Target, a cold-shock protein from Bradyrhizobium: MATGTIKKWIDERGFGFVKPDDGGADVFLHISALPQGAQIEVGMRLSFEVAPDPRSGRTRARDVRLDCV

Starting antibody Fv, VH and VL: VH: EVQLQQSGPELEKPGASVKISCMASGYTSPYVFYNWVKQSNGKSLEWIGNIFTAVDVTRYNQKFKDKATLTVDKSSSTAYMQLKSLTSEDSAVYYCARIEYDPDLDEEYFYWGQGTSVTVSS VL: DIVMTQSPATLSVTPGDRVSLSCRASQSIGIALHWYQQKSHESPRLLIKYNERVGIPSRFSGSGSGSDFTLSINSVEPEDVGVYYCQNDTKKSSTFGSGTKLEIK

The predicted pose of the binder on its target:
Amino acid sequence: MATGTIKKWIDERGFGFVKPDDGGADVFLHISALPQGAQIEVGMRLSFEVAPDPRSGRTRARDVRLDCV
Amino acid sequence: EVQLQQSGPELEKPGASVKISCMASGYTSPYVFYNWVKQSNGKSLEWIGNIFTAVDVTRYNQKFKDKATLTVDKSSSTAYMQLKSLTSEDSAVYYCARIEYDPDLDEEYFYWGQGTSVTVSS
Amino acid sequence: DIVMTQSPATLSVTPGDRVSLSCRASQSIGIALHWYQQKSHESPRLLIKYNERVGIPSRFSGSGSGSDFTLSINSVEPEDVGVYYCQNDTKKSSTFGSGTKLEIK
């Protein structure tokens, strides 16, 4: 279980990137990995599982939970 | 620079199916949408749907969801659209349009194929 | 469904004229609007994305937000003949206008 903060969100495209708390490389996040009806803004906190994304050379988020107050 | 090459013209009978290809050459990004667009008799453009290759999520215009099937072969960088149960109303030019996002430059790039003519004989 | 309404349907002009092409969305789309030029027997060419020119002559400019958008051509050239389409490109919808045909008198 990793935690991080939404760094970038491209609403028109339904994806963005998470800055992980451990200082690793940015993690790809697609809206299909979010709870239905989730509203996403830069700066939101979340917890997630990290999975490889071999085509991009990056990682992607899975099993995302929004940790907002 | 990415170039898109679509498959050649199709002449088909009513009730048949056709599968149009759109091959991308050049640099390939993982954050790509392949859009498909119909243009009848040089009239207005109709969006059919798209596929986002990073997660293989498809979206369809409701008008076309029972007509078109969108797929991608990532190993060959080729997008496909299959049209089924063809009628004369399906006679049109079909375009693929690729939207590519570069996260390092924070920039979107748009590319269009040359179009594929489909003619359904009456 | 977001309907895109373009006007006029046809615009006949003299080279050097300043022209404006209108595109209206049936509901707000922010700045998620693109403009294309299509010449005879060619695929559409992206001119403007999000009101920003994409490697095109400076005489073209896009403006607007929300539901009302304008493509302006400061001084029409004969090479500008073609059909101009607007497209909304939101995550909710992707639809095109019916086009404005630009022709030279």

The target site centers on the strand residues F15, F17, F28 and H30, along with I10, G14 and I31. It also includes K8, a charged loop of D11, E12 and R13, and a polar stretch containing D53, R55, S56, R58 and R60.

All structures and outcomes here are computed, and none is measured at the bench. Antibody residues carry the label VH or VL, unlabelled residues are the target's, and numbering is sequential along each chain. Every trial starts from the incumbent, the best design so far, and is compared with it.

Q: What happens with Y to R at position 101 of VH and T to E at position 90 of VL?

A: The calculation strongly disfavors the pair. VH Y101, in CDR-H3, lies against target I10, F15 and F17, while VL T90, in CDR-L3, only grazes E12. The variant cannot be placed reliably on the target. A charge probably suits that hydrophobic patch poorly, but this trial cannot separate the substitutions.

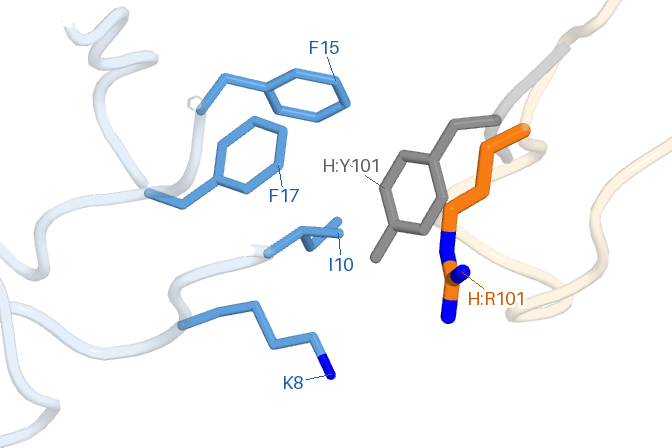
Y to R at position 101 of VH, overlaid on the incumbent's pose, with the old side chain gray, the new one orange and target K8, I10, F15 and F17 blue. These views use one predicted model apiece and draw its polar contacts as dashes; the discussion ignores those that don't recur across predictions.

Q: What about I to V at position 31 and K to Y at position 91, both in VL?

A: This pair is favored and enters the incumbent. In CDR-L3, VL Y91 gives up the lysine's salt bridge to D11, keeps the backbone hydrogen bond to E12, and settles against R13, G14 and target I31. VL V31, in CDR-L1, just brushes E12, so the tyrosine's packing is the likelier, though unproven, explanation.

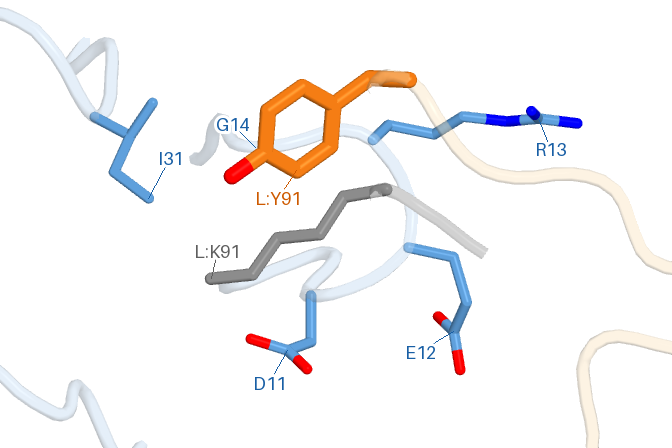
K to Y at position 91 of VL, with the old binder overlaid on the new pose, near target D11, E12, R13, G14 and I31.

Q: How does D to Y at position 104 of VH fare alongside Y to H at position 91 of VL?

A: It is disfavored. In CDR-H3, the salt bridge from VH D104 to R58 gives way to a glancing contact. VL H91 holds the target loop but no longer reaches target I31. Either substitution could be responsible.

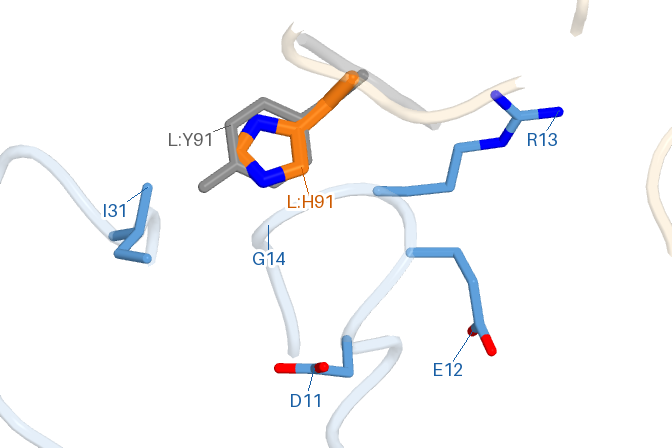
Y to H at position 91 of VL, beside target E12, R13, G14 and I31.

Q: And I to Y at position 99 of VH, on its own?

A: The calculation favors it, and it is carried forward. The isoleucine, in CDR-H3, meets only R13, whereas tyrosine spans R13 and F15. VH Y31 also gains F15, VH Y101 gains K8, and VH E108 trades its R13 salt bridge for contact with I10. An aromatic ring can rest against both arginine and phenylalanine, which plausibly explains the gain.

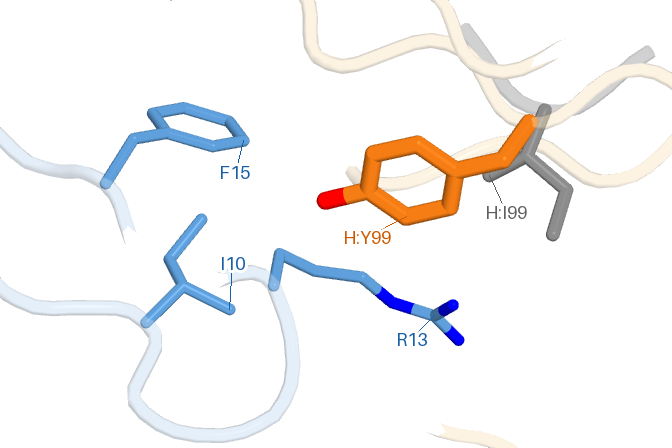
I to Y at position 99 of VH, with target I10, R13 and F15.

Q: What follows from P to L at position 30 and F to V at position 52, both in VH?

A: They are heavily disfavored. VH L30, in CDR-H1, keeps S56 and adds R58. In CDR-H2, however, VH F52 nestles among F15, F28 and H30, and valine retains only H30. Among other shifts, VH D56 loses a salt bridge to R55. The missing aromatic packing is a likely contributor.

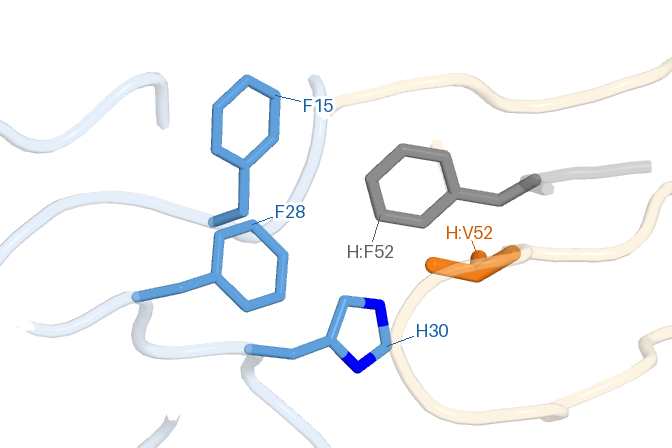
F to V at position 52 of VH, with target F15, F28 and H30.

Q: What comes of Y to I at position 99 of VH with Y to S at position 91 of VL?

A: The calculation disfavors this by a wide margin. VH I99 loses F15, and VL S91 loses G14 and target I31. VH E108 recovers its salt bridge to R13, but that apparently cannot make up for the packing lost with both rings.

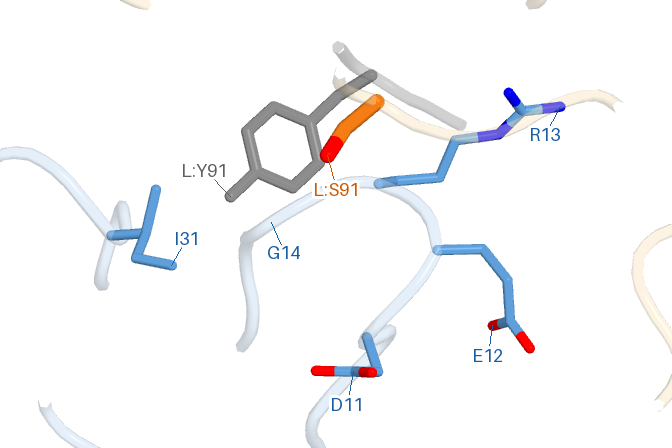
Y to S at position 91 of VL, near target E12, R13, G14 and I31.

Q: How about F to L at position 33 and D to W at position 104, both in VH?

A: The combination is disfavored. VH F33, in CDR-H1, rests on R13 and F15, and VH D104 pairs with R58. Neither replacement keeps a consistent hold on the target, and VH P103 slips off F17. Tryptophan's bulk earns no stable contact here, though the cost cannot be assigned to one position.

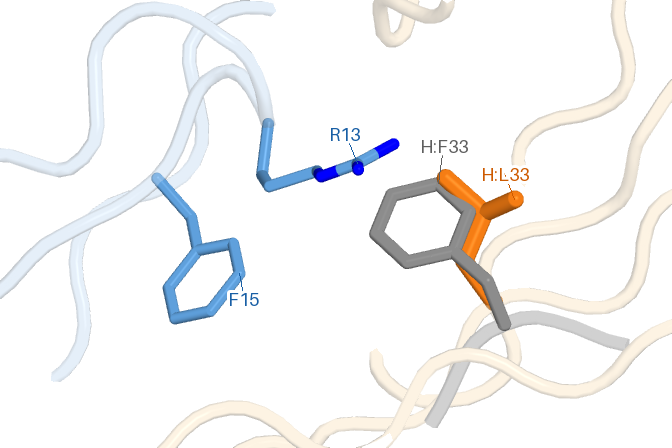
F to L at position 33 of VH, beside target R13 and F15.

Q: What does F to L at position 52 of VH do alone?

A: Leucine is disfavored. It still meets F15 and H30 but falls short of F28. Being hydrophobic seems insufficient here, probably because this cluster of target rings is better covered by a broad, flat side chain.

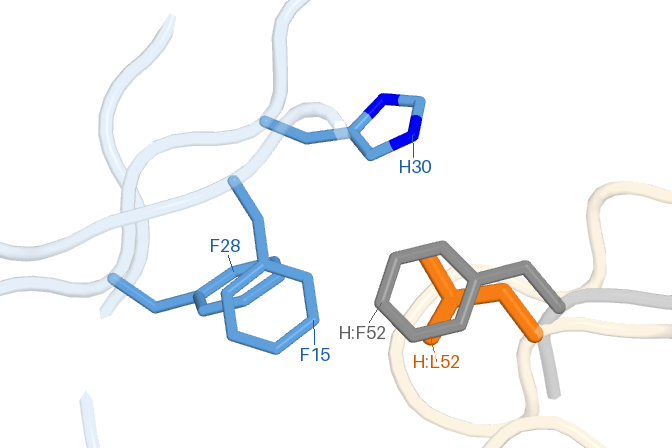
F to L at position 52 of VH, with target F15, F28 and H30.

Q: What is the result of P to F at position 30 of VH and T to N at position 90 of VL?

A: The pair is favored by the calculation, and both join the incumbent. VH F30 keeps S56 and extends to R55, where a ring could lie along the arginine. VL N90 remains marginal, skimming D11 and E12 instead of E12 and R13. The contacts point toward the phenylalanine without isolating it.

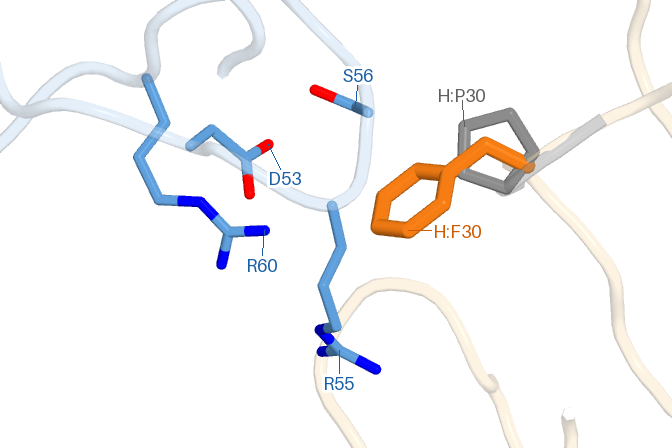
P to F at position 30 of VH, with target D53, R55, S56 and R60.

Q: And F to I at position 30 with F to H at position 52, both in VH?

A: These are strongly disfavored. VH I30 lets go of R55, VH H52 loses F28 and only grazes F15 and H30, and VH P103 parts from R58. Histidine is aromatic, but may be too small and polar to stand in for phenylalanine.

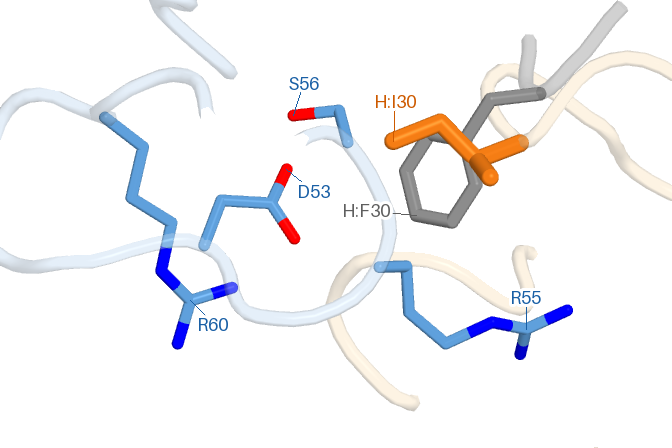
F to I at position 30 of VH, near target D53, R55, S56 and R60.

Q: What happens with Y to G at position 91 of VL?

A: The calculation disfavors it. The backbone hydrogen bond to E12 survives, but the packing against E12, R13, G14 and target I31 disappears, and VL A32 loses E12. The side chain evidently contributes, whether through contact or by keeping the loop less flexible than glycine does.

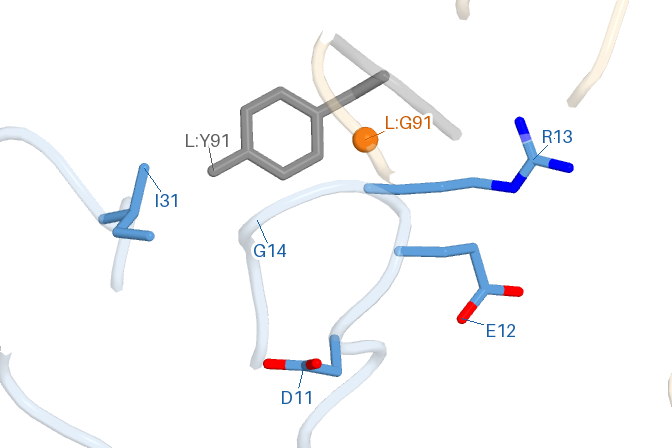
Y to G at position 91 of VL, with target E12, R13, G14 and I31.

Q: How do F to E at position 30 and A to Q at position 54 fare in VH?

A: They are disfavored. VH E30 forms a salt bridge to R58, and VH Q54, in CDR-H2, keeps the backbone hydrogen bond to R60 while adding contact with F28 and a hydrogen bond to D53. Meanwhile VH position 30 loses R55, and VH P103 loses R58. The new polar pairings may not repay the lost packing and the cost of shedding water.

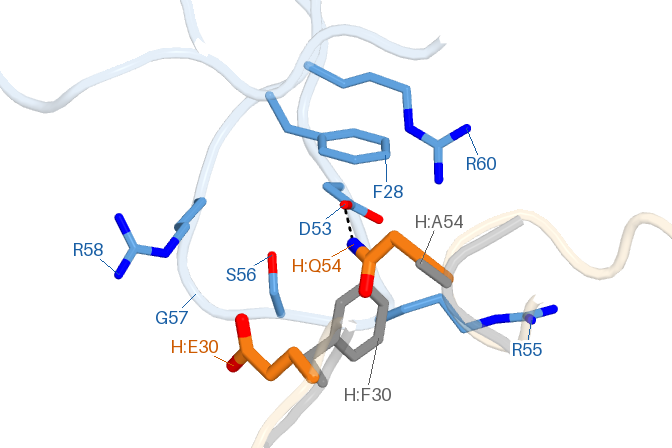
F to E at position 30 and A to Q at position 54 of VH, with target F28, D53, R55, S56, R58 and R60.

Q: What about Y to I at position 99 of VH together with Y to I at position 91 of VL?

A: The calculation sharply disfavors them. VL I91 preserves most of the tyrosine's contacts, including R13, G14 and target I31. VH I99 loses F15, as does VH Y31. Since VH position 99 has already mattered on its own, it probably bears much of the cost.

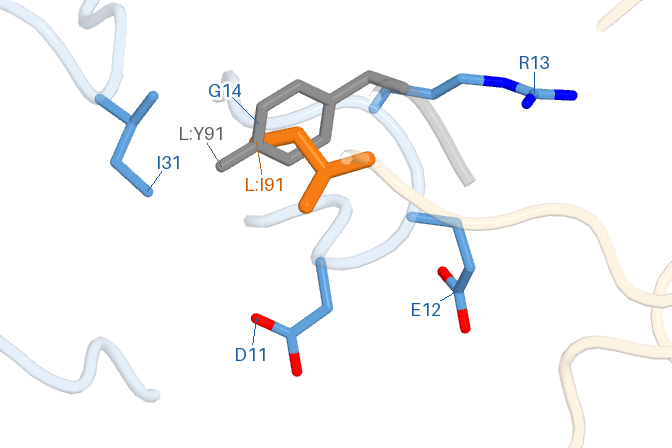
Y to I at position 91 of VL, beside target E12, R13, G14 and I31.

Q: What is the effect of F to Y at position 33 of VH?

A: Tyrosine is disfavored. It keeps R13 and F15 and adds a hydrogen bond to the R13 backbone. Elsewhere, VH A54 exchanges its hydrogen bond to R60 for contact with F28, and VL A32 loses E12. Accommodating the hydroxyl may shift the fit across the interface.

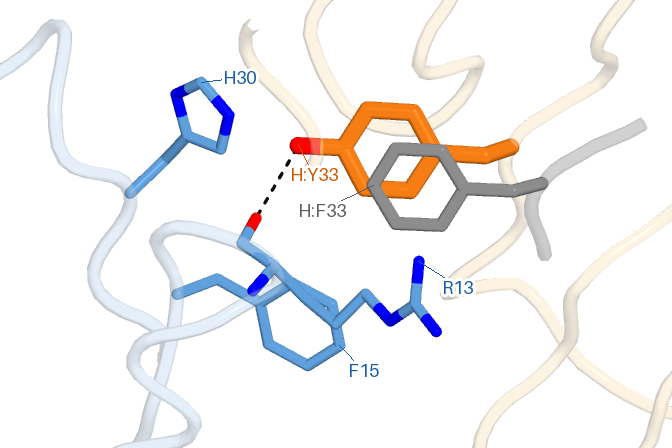
F to Y at position 33 of VH, with target R13, F15 and H30.

Q: And Y to F at position 31 of VH?

A: This is disfavored by the calculation. Either ring at this CDR-H1 position lies against F15, F17, F28 and R58, so the contacts do not explain the preference for the hydroxyl.

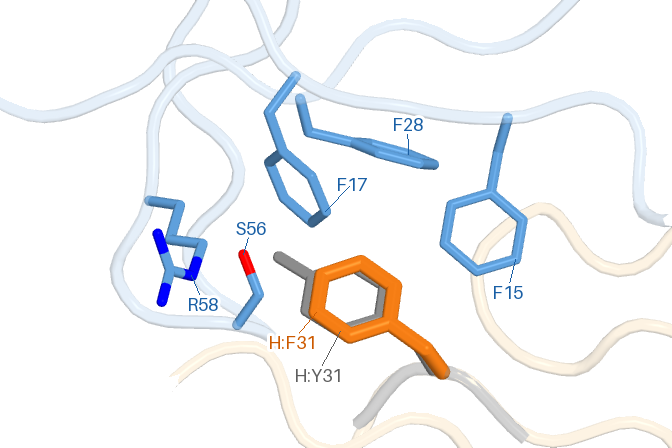
Y to F at position 31 of VH, among target F15, F17, F28, S56 and R58.

Q: What does Y to R at position 101 of VH do by itself?

A: It is strongly disfavored. The tyrosine covers K8, I10, F15 and F17, and with arginine no dependable pose emerges. This substitution is therefore damaging even without its partner from the first trial, presumably because it brings a positive charge onto a hydrophobic patch beside K8.

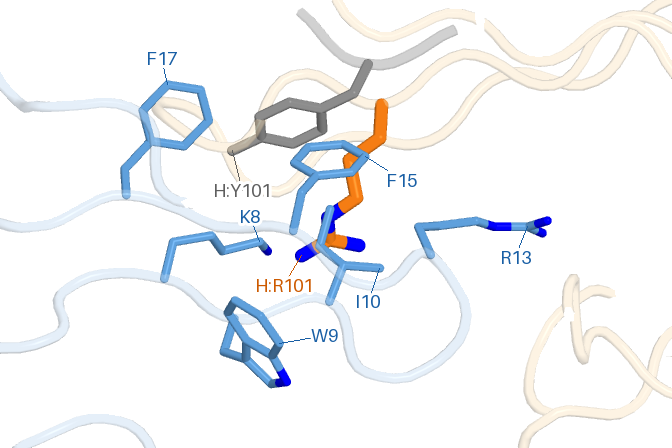
Y to R at position 101 of VH, overlaid on the incumbent's pose, with target K8, W9, I10, R13, F15 and F17.

Q: What comes of A to K at position 32 and Y to W at position 91, both in VL?

A: The calculation is roughly indifferent, and the incumbent stays. In CDR-L1, VL K32 replaces the alanine's contact with E12 by a salt bridge to D11. VL W91 reproduces the tyrosine's contacts. There appears to be room for a larger ring, although offsetting effects cannot be excluded.

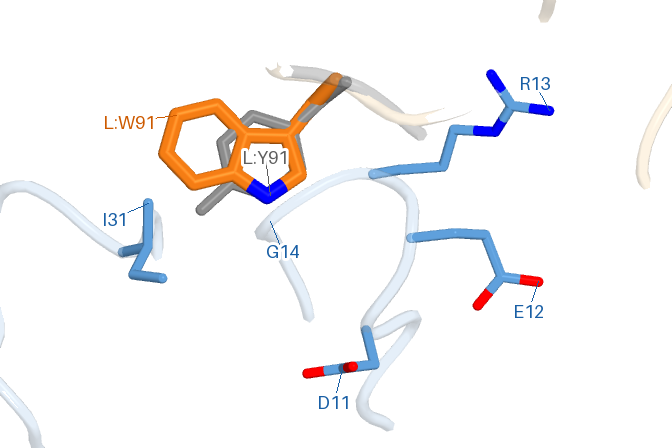
Y to W at position 91 of VL, near target D11, E12, R13, G14 and I31.

Q: How does Y to L at position 91 of VL fare?

A: It is about neutral, leaving the incumbent in place. Leucine keeps the backbone hydrogen bond to E12 but leans only on R13. Set beside glycine, this suggests that a substantial side chain helps, while neither a ring nor contact with target I31 is essential.

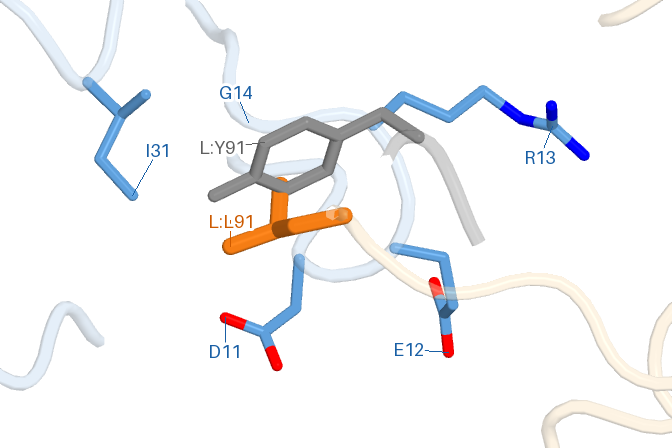
Y to L at position 91 of VL, with target E12, R13, G14 and I31.

The best design overall is the last incumbent: VH: EVQLQQSGPELEKPGASVKISCMASGYTSFYVFYNWVKQSNGKSLEWIGNIFTAVDVTRYNQKFKDKATLTVDKSSSTAYMQLKSLTSEDSAVYYCARYEYDPDLDEEYFYWGQGTSVTVSS VL: DIVMTQSPATLSVTPGDRVSLSCRASQSIGVALHWYQQKSHESPRLLIKYNERVGIPSRFSGSGSGSDFTLSINSVEPEDVGVYYCQNDNYKSSTFGSGTKLEIK

The calculation strongly favors it over the start, and its interface is predicted with confidence. In VH it carries P to F at position 30 and I to Y at position 99. In VL it carries I to V at position 31, T to N at position 90 and K to Y at position 91.

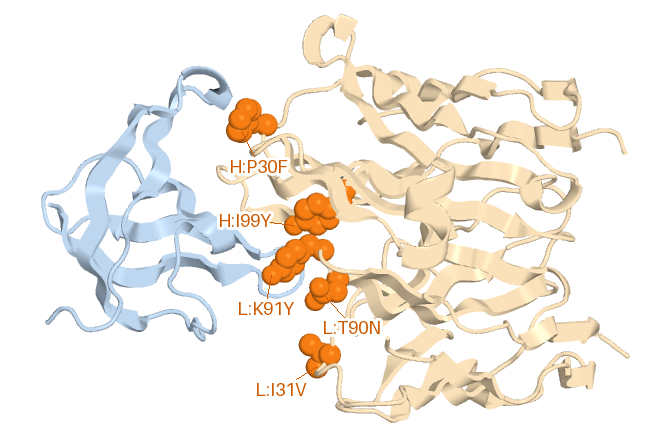
The whole final complex, with the target pale blue, the binder pale orange and the side chains that differ from the start as orange spheres.

What, then, does this target want? The predictions favor aromatic side chains over its exposed phenylalanines and R13: tyrosine at VH positions 31, 99 and 101, and phenylalanine at VH positions 33 and 52. Single substitutions support each choice, and at VH positions 31 and 33 even the hydroxyl matters.

Around that core, they favor a sizeable side chain at VL position 91, where tyrosine and leucine do about equally well and the backbone bonds to E12. Phenylalanine at VH position 30, against R55, and aspartate at VH position 104, paired with R58, also appear preferred, though that evidence comes only from paired substitutions.

For predicted binding, avoid shrinking the core rings, placing arginine at VH position 101, or stripping VL position 91 to glycine. Be wary, too, of gaining a hydrogen bond or salt bridge at the expense of existing packing.